# Variants of a nanobody against a YbaB/EbfC family protein

The target was a YbaB/EbfC family DNA-binding protein from Actinomycetes.

Target sequence: MAARTRAVADRLNQVKATARDANDLAEVTVDSTGVLIDLKLSERIQRVPPDAVARAILNAAQQARVEAAKKSRDVVTEVMGPDSVAARTIAEQIEQRLQRSADEERREGIIR

Starting nanobody, numbered sequentially along the chain: EVQLVESGGGVVQPGRSLRLSCAASGFLILFFPMHWVRQAPGKGLEWIGNILTGGITNYNPSLKSLVTISRDDSTNTLYLQMNSLRAEDTAIYYCARDDGVRGSPDVDGFDYWGKGTLVTVSS

Co-folded model of the target and the binder:
């Protein structure tokens, strides 16, 4: 268990996910825990209202977190084995946490 | 089976330092805000601080200069470093998992708790 926990943590430190919003205004990269680590904005943001840019960033971030959750789930499953009840439980927790994190940040105003 | 087990408590002299550990199993602490809370004899729960999923720490302002929270993701262990201990720091110390995102100090939002470890500061 301890050796597999270390292996999972090491592999999860390497997970990154990148996504763009539907209008290609923003590109967001997050780590395995959903923390924003890079943001790129198109020059086209100069021609749209600031609230459209904010929505594009939030949309890109949500898409990146979905991808990060998939990658993190795959890491846990690969390292701990697909038949492990513990691996499935932890992988589901990761996915739910990343989805709840985005929803709670939006509702609670953490991302403003 | 989520479990949190605190350790490192005991009797210490005033002015000394102590590090408490909280070993987690059944989940990865990397993905949850984690908190330290204490309860002095005859008193209510006092929130000490937390560490968020991104590694940012927040502290109760009255304790900020005395405590440091850290974690080791590779061993799935949370730590509380306490310095310059005083008799009023005598308490049962708990680690707890937050089911939210913001890491609110509101203990009603903590879904799993350890059984606690007793720290007694006595000359």
């Amino acid at each position: 268990m301890a050796a597999r926990t270390r292996a999972v943590a090491d592999r999860l430190n390497q997970v990154k996910a990148t996504a763009r919003d539907a209008n290609d205004l923003a590109e967001v990269t997050v780590d395995s825990t959903g923390v924003l680590i890079d943001l790129k904005l198109s020059e086209r943001i100069q021609r749209v209202p600031p609230d459209a840019v904010a929505r594009a960033i939030l949309n890109a971030a949500q898409q990146a977190r979905v991808e990060a959750a998939k990658k993190s789930r795959d890491v846990v499953t690969e390292v701990m084995g697909p038949d492990s009840v513990a691996a499935r439980t932890i992988a589901e927790q990761i996915e739910q946490r990343l989805q709840r994190s985005a929803d709670e940040e939006r509702r609670e105003g953490i991302i403003r | 089976e989520v479990q949190l087990v605190e350790s490192g408590g005991g009797v210490v002299q005033p002015g000394r330092s102590l590090r408490l550990s909280c070993a987690a199993s059944g989940f990865l602490i990397l993905f949850f805000p984690m908190h330290w809370v204490r309860q002095a004899p005859g008193k209510g729960l006092e929130w000490i601080g937390n560490i968020l999923t991104g590694g940012i720490t927040n502290y109760n302002p009255s304790l900020k200069s005395l405590v440091t929270i850290s974690r080791d993701d590779s061993t799935n262990t949370l730590y509380l470093q306490m310095n310059s201990l005083r008799a009023e720091d005598t308490a049962i110390y708990y680690c707890a998992r937050d089911d939210g995102v913001r890491g609110s100090p509101d203990v009603d939002g903590f879904d799993y708790w350890g059984k606690g470890t007793l720290v007694t500061v006595s000359s």

Binding was never measured; all structures and outcomes below were predicted by computation.

## Step 1: Phe27→Asn

With Phe27→Asn in CDR1, binding was predicted to weaken relative to the starting design, which remained the parent. Neither molecule could be placed reliably on the target, so no contacts explained the difference.

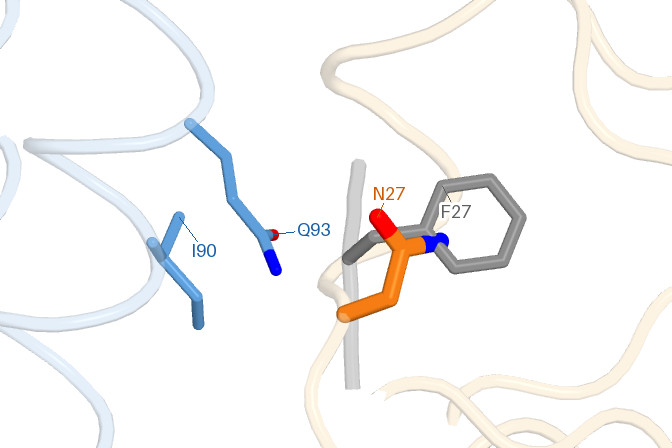
Phe27→Asn, with the old side chain in gray, the new in orange, and target Ile90 and Gln93 in blue. These views use one predicted model apiece and draw its polar contacts as dashes; the discussion ignores those that don't recur across predictions.

## Step 2: Phe32→Tyr

After Phe32→Tyr in CDR1, the binder showed a predicted gain in affinity and became the parent. A defined binding mode emerged, with Tyr32 resting against target Arg97. Tyrosine keeps the aromatic ring and adds a hydroxyl, which may have suited this charged neighbor.

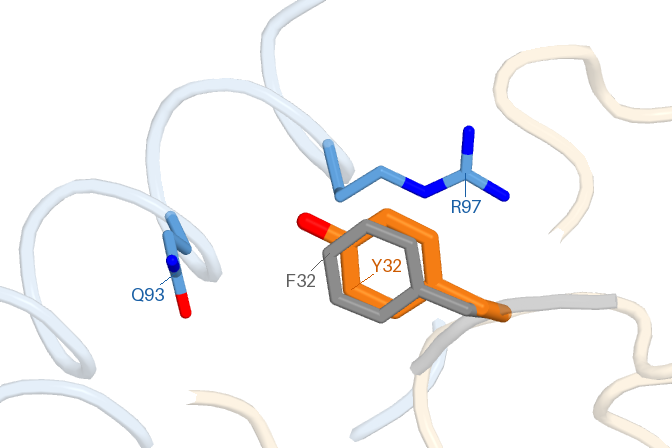
Phe32→Tyr beside target Gln93 and Arg97.

## Step 3: Thr53→Glu

Judged against the parent, Thr53→Glu in CDR2 conferred greatly diminished binding in the model and was dropped. Threonine had grazed target Thr33, Val35 and Arg97; with glutamate, the complex became uncertain. This parent may have been unable to accommodate the longer, charged side chain.

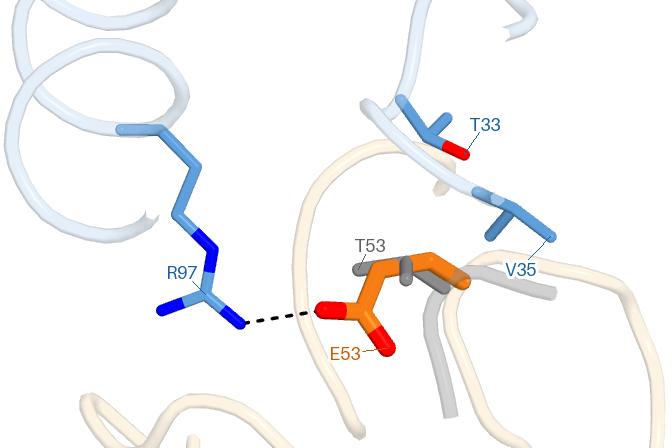
Thr53→Glu with target Thr33, Val35 and Arg97.

## Step 4: Phe27→Thr

When the binder took on Phe27→Thr, the result was an improvement in predicted binding, and the edit was kept. Phenylalanine had only brushed target Ile90 and Gln93, whereas threonine hydrogen-bonded to that glutamine. The bond apparently outweighed the loss of packing between binder Leu30 and target Leu12. Given the earlier asparagine result, polarity alone seemed insufficient.

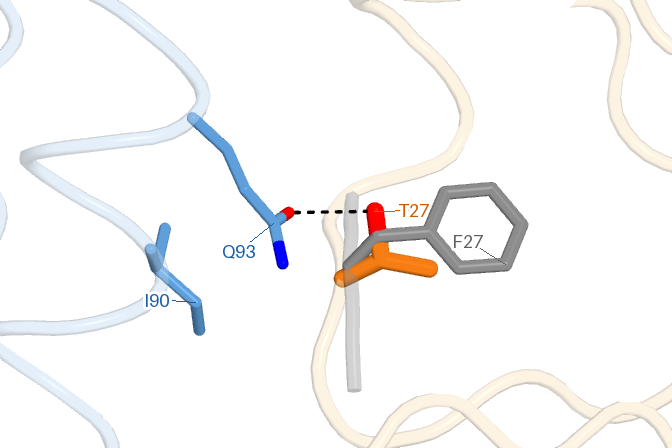
Phe27→Thr near target Ile90 and Gln93.

## Step 5: Phe31→Ile

Versus the parent, the CDR1 variant Phe31→Ile was predicted to bind far worse and was discarded. Phe31 had nestled against target Leu12, Ser32, Thr33 and Ile94, its backbone hydrogen-bonded to target Arg97. Isoleucine left no dependable binding mode, suggesting that a branched hydrophobic group could not replace the broad, flat ring.

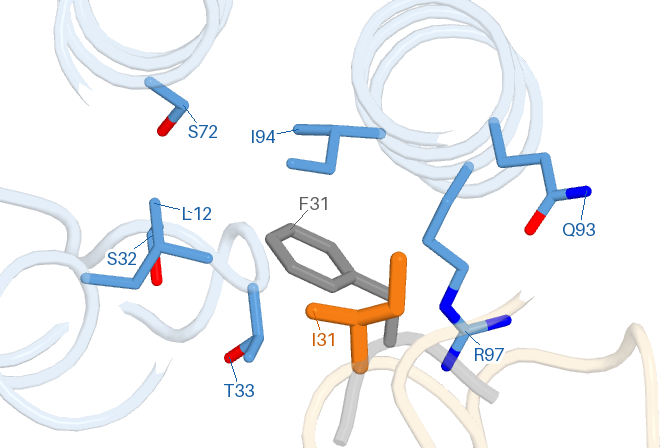
Phe31→Ile among target Leu12, Ser32, Thr33, Ser72, Gln93, Ile94 and Arg97.

## Step 6: Arg102→Tyr

The CDR3 variant Arg102→Tyr, modelled with the target, seemed no different as a binder, and the parent stood. A salt bridge to target Glu108 gave way to a hydrogen bond to target Glu105. Either the two polar contacts were comparable or neither contributed much.

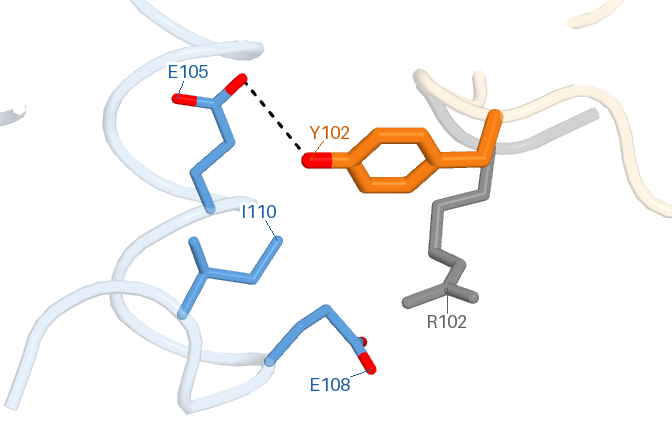
Arg102→Tyr with target Glu105, Glu108 and Ile110.

## Step 7: Phe31→Lys

When Phe31→Lys was applied, predicted binding weakened sharply, and phenylalanine stayed. The variant had no reliable placement. Occupying the ring's site against target Leu12 and Ile94 would probably have required stripping water from lysine's charge, a costly exchange.

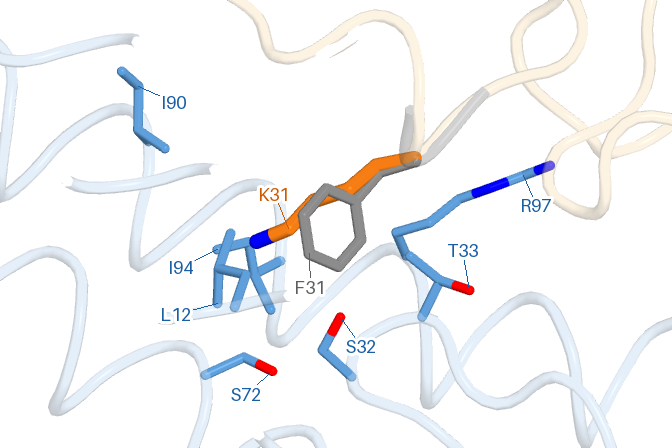
Phe31→Lys, laid onto the parent's pose, with target Leu12, Ser32, Thr33, Ser72, Ile90, Ile94 and Arg97.

## Step 8: Val101→Leu

After Val101→Leu in CDR3, computed affinity fell below the parent's, and the edit was set aside. Valine had packed against target Ser101 and Glu104, with a backbone hydrogen bond to the latter. Leucine lay against target Arg100 instead, and binder Asp99 and Gly100 lost their backbone bonds to target Arg97. The larger side chain may have displaced the loop.

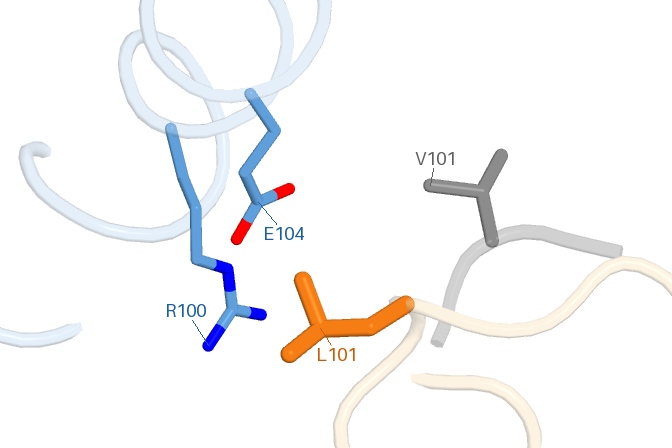
Val101→Leu, with the parent laid onto the variant's pose, near target Arg100 and Glu104.

## Step 9: Thr53→Phe + Arg97→Asn

Judged against the parent, Thr53→Phe + Arg97→Asn conferred much poorer predicted binding, and neither edit was kept. Thr53 had lightly touched target Thr33, Val35 and Arg97, while the binder's own Arg97, in CDR3, had skimmed target Gln93. The variant lacked a clear binding mode, and the loss could not be assigned to either edit.

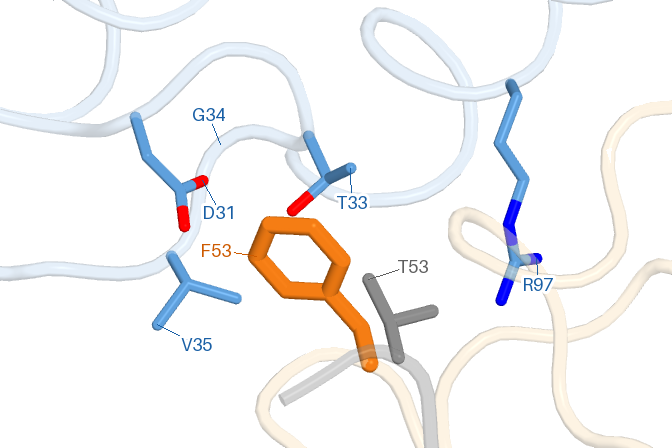
Thr53→Phe, laid onto the parent's pose, with target Asp31, Thr33, Gly34, Val35 and Arg97.

## Step 10: Arg97→Ser

When the binder took on Arg97→Ser, the result was a large predicted loss of binding, so arginine remained. Its marginal contact with target Gln93 did not explain why the complex became uncertain. Lying at the base of CDR3, this arginine may have supported the shape of the binding loops.

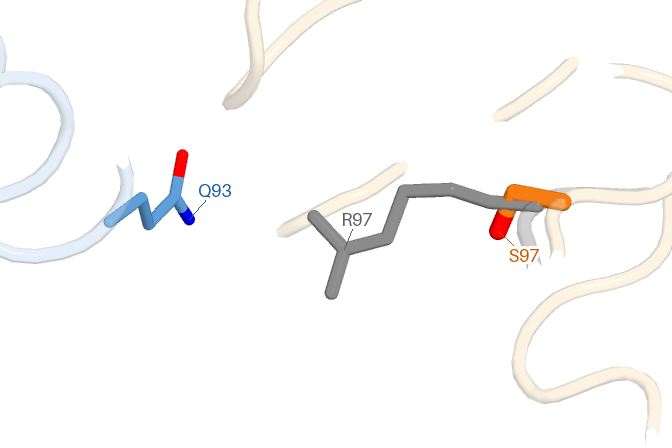
Binder Arg97→Ser beside target Gln93.

## Step 11: Phe31→Ser

Versus the parent, Phe31→Ser bound far worse in the model and was rejected. Serine offered little surface to replace the ring against target Leu12, Ser32, Thr33 and Ile94, and no settled complex emerged. Aliphatic, charged and small polar replacements had now fared alike, pointing to a need for the ring's size and shape.

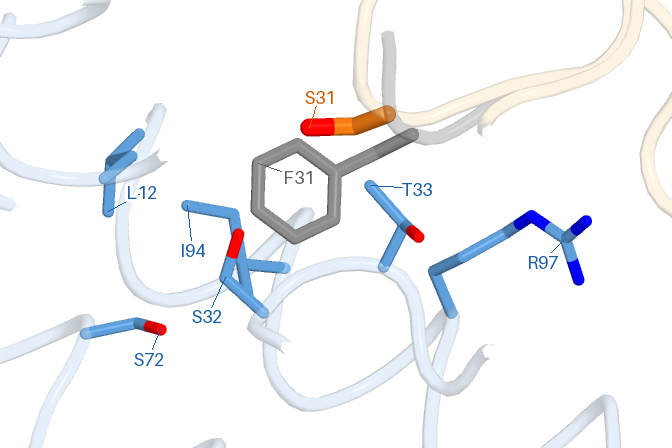
Phe31→Ser among target Leu12, Ser32, Thr33, Ser72, Ile94 and Arg97.

## Step 12: Leu30→Met

The CDR1 variant Leu30→Met, modelled in the complex, appeared to be a stronger binder and became the parent. Leucine had packed against target Thr33; methionine did so too and also reached target Leu12, restoring the contact lost in step 4. Its longer, flexible chain probably let it span both.

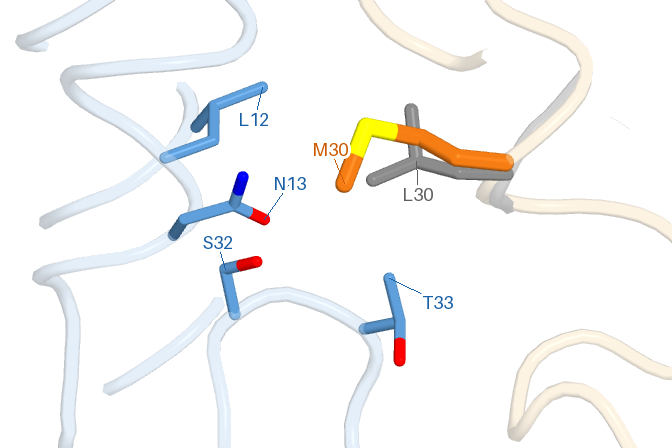
Leu30→Met with target Leu12, Asn13, Ser32 and Thr33.

## Step 13: Val101→Asn + Arg102→Glu

When Val101→Asn + Arg102→Glu was applied, predicted binding strengthened, and both edits were carried forward. Binder position 101 exchanged packing against target Ser101 and Glu104 for a hydrogen bond to target Arg97. Position 102 gave up its salt bridge to target Glu108 and made no lasting contact. The new bond or the more negative loop may have suited the target arginine, but neither edit was tested alone.

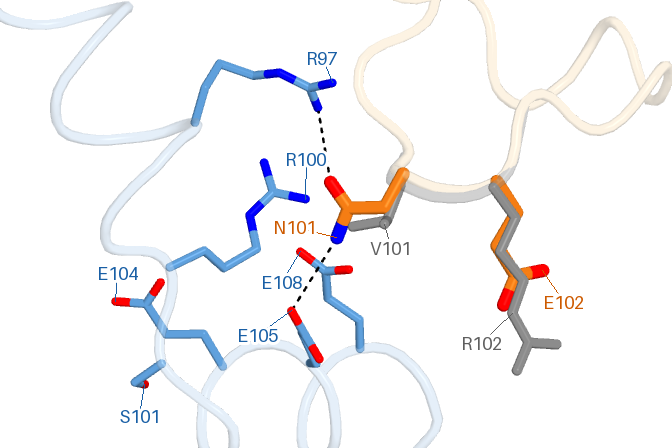
Val101→Asn + Arg102→Glu with target Arg97, Arg100, Ser101, Glu104, Glu105 and Glu108.

## Step 14: Pro33→Tyr

After Pro33→Tyr in CDR1, the binder showed a steep fall in predicted affinity, and proline was retained. Proline had only grazed target Arg97. Tyrosine found no stable partner, and binder Gly100 and Asn101 both lost their hydrogen bonds to that arginine. The compact, rigid proline may have helped organize the loops around it.

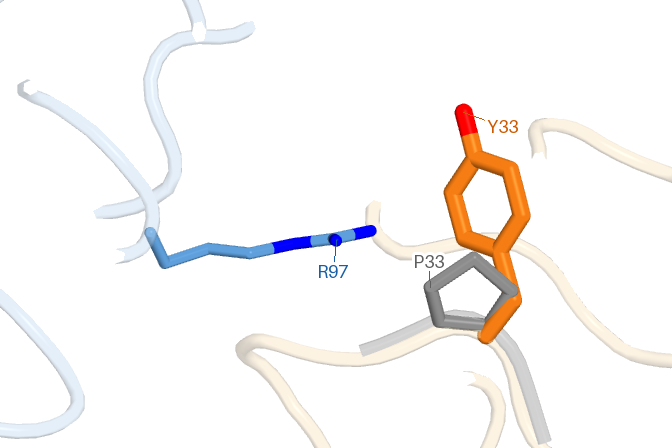
Pro33→Tyr beside target Arg97.

## Step 15: Gly100→Gln

Judged against the parent, Gly100→Gln in CDR3 conferred essentially no change in computed binding and was not adopted. Glycine's backbone bond to target Arg97 gave way to a glancing contact with target Arg100. Binder Asn101 also lost its bond to target Arg97, but binder Glu102 gained a salt bridge there, perhaps compensating.

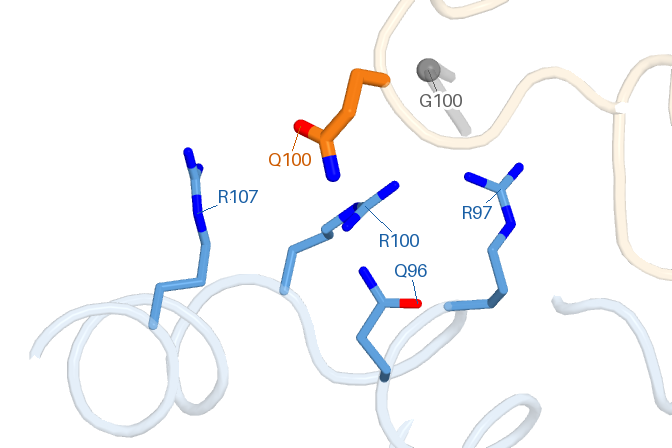
Gly100→Gln with target Gln96, Arg97, Arg100 and Arg107.

## Step 16: Met30→Ser

When the binder took on Met30→Ser, the result was a severe loss of predicted binding, and methionine stayed. The variant could not be positioned with confidence. Serine was presumably too short and polar to cover target Leu12 and Thr33 as methionine had.

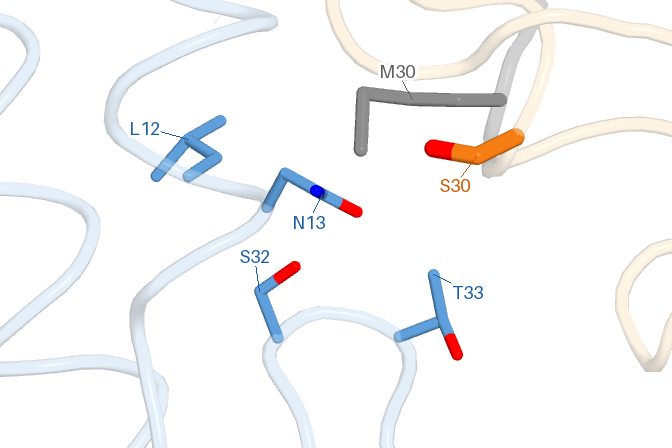
Met30→Ser with target Leu12, Asn13, Ser32 and Thr33.

## Step 17: Thr27→Phe

Versus the parent, the reversion Thr27→Phe was predicted to bind worse and was dropped. It traded the hydrogen bond to target Gln93 for faint contact with target Ile90 and Gln93. As in step 4, a well-placed polar group seemed worth more than a loosely seated ring.

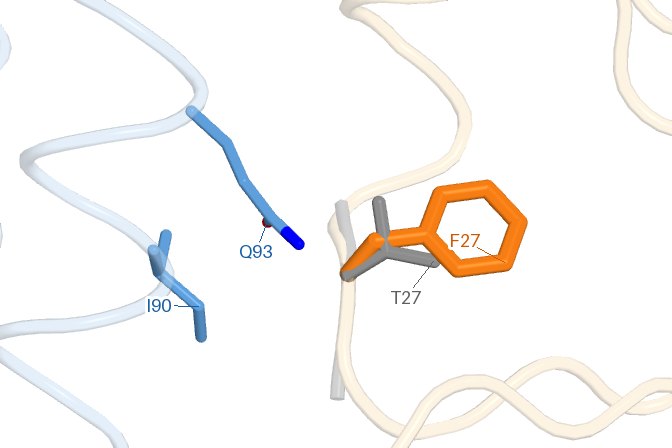
Thr27→Phe near target Ile90 and Gln93.

## Step 18: Thr53→Glu + Asn101→Pro

The Thr53→Glu + Asn101→Pro variant, modelled with the target, seemed a stronger binder than the parent, and both edits were kept. Where threonine had brushed target Thr33, Val35 and Arg97, Glu53 formed a salt bridge to the arginine. Pro101 lost asparagine's hydrogen bond to that residue and made no persistent contact, but binder Asp99 gained a salt bridge to it.

Thr53→Glu alone had fared very poorly in step 3, so its effect appeared to depend on context. Proline may have stiffened CDR3 favorably, or the intervening edits may have positioned the glutamate; no variant separated these possibilities.

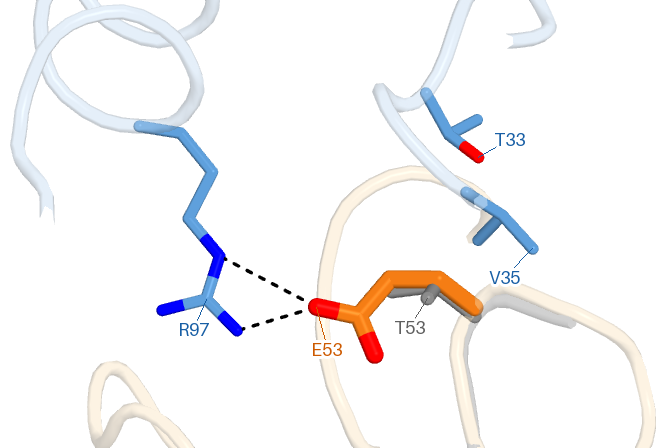
Thr53→Glu beside target Thr33, Val35 and Arg97.

## The resulting design

The step 18 variant ranked best overall, with far better predicted binding than the start and a confidently modelled interface. Relative to the start, it carried Phe27→Thr + Leu30→Met + Phe32→Tyr + Thr53→Glu + Val101→Pro + Arg102→Glu.

Final sequence: EVQLVESGGGVVQPGRSLRLSCAASGTLIMFYPMHWVRQAPGKGLEWIGNILEGGITNYNPSLKSLVTISRDDSTNTLYLQMNSLRAEDTAIYYCARDDGPEGSPDVDGFDYWGKGTLVTVSS

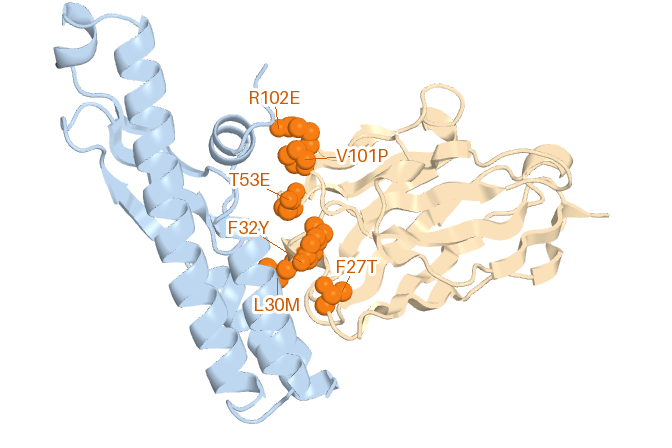
The whole final complex, with the target in pale blue, the binder in pale orange and side chains that differ from the start as orange spheres.

## What the target wants from a binder

The predictions favored a hydrophobic anchor in CDR1. Phe31 set its ring against target Leu12, Thr33, Ser72, Ile94 and Leu98, flexible Met30 spanned target Leu12 and Thr33, and a small hydrogen-bonding threonine at 27 engaged target Gln93. Binder Gly26, Leu28 and framework Ser74 contacted target Gln93, Ile90 and Arg6, respectively, but were never varied.

They also favored surrounding target Arg97, a helix residue, with Tyr32 packing, backbone hydrogen bonds from binder Phe31, Asp99 and Gly100, and acidic side chains at 53 and 99. Glu53 was favored only in the later background that included Pro101, and position 102 needed no target contact.

The predictions argued against replacing binder Phe31, shrinking binder Met30 or Arg97 to serine, and placing asparagine or phenylalanine at 27, tyrosine at 33 or leucine at 101.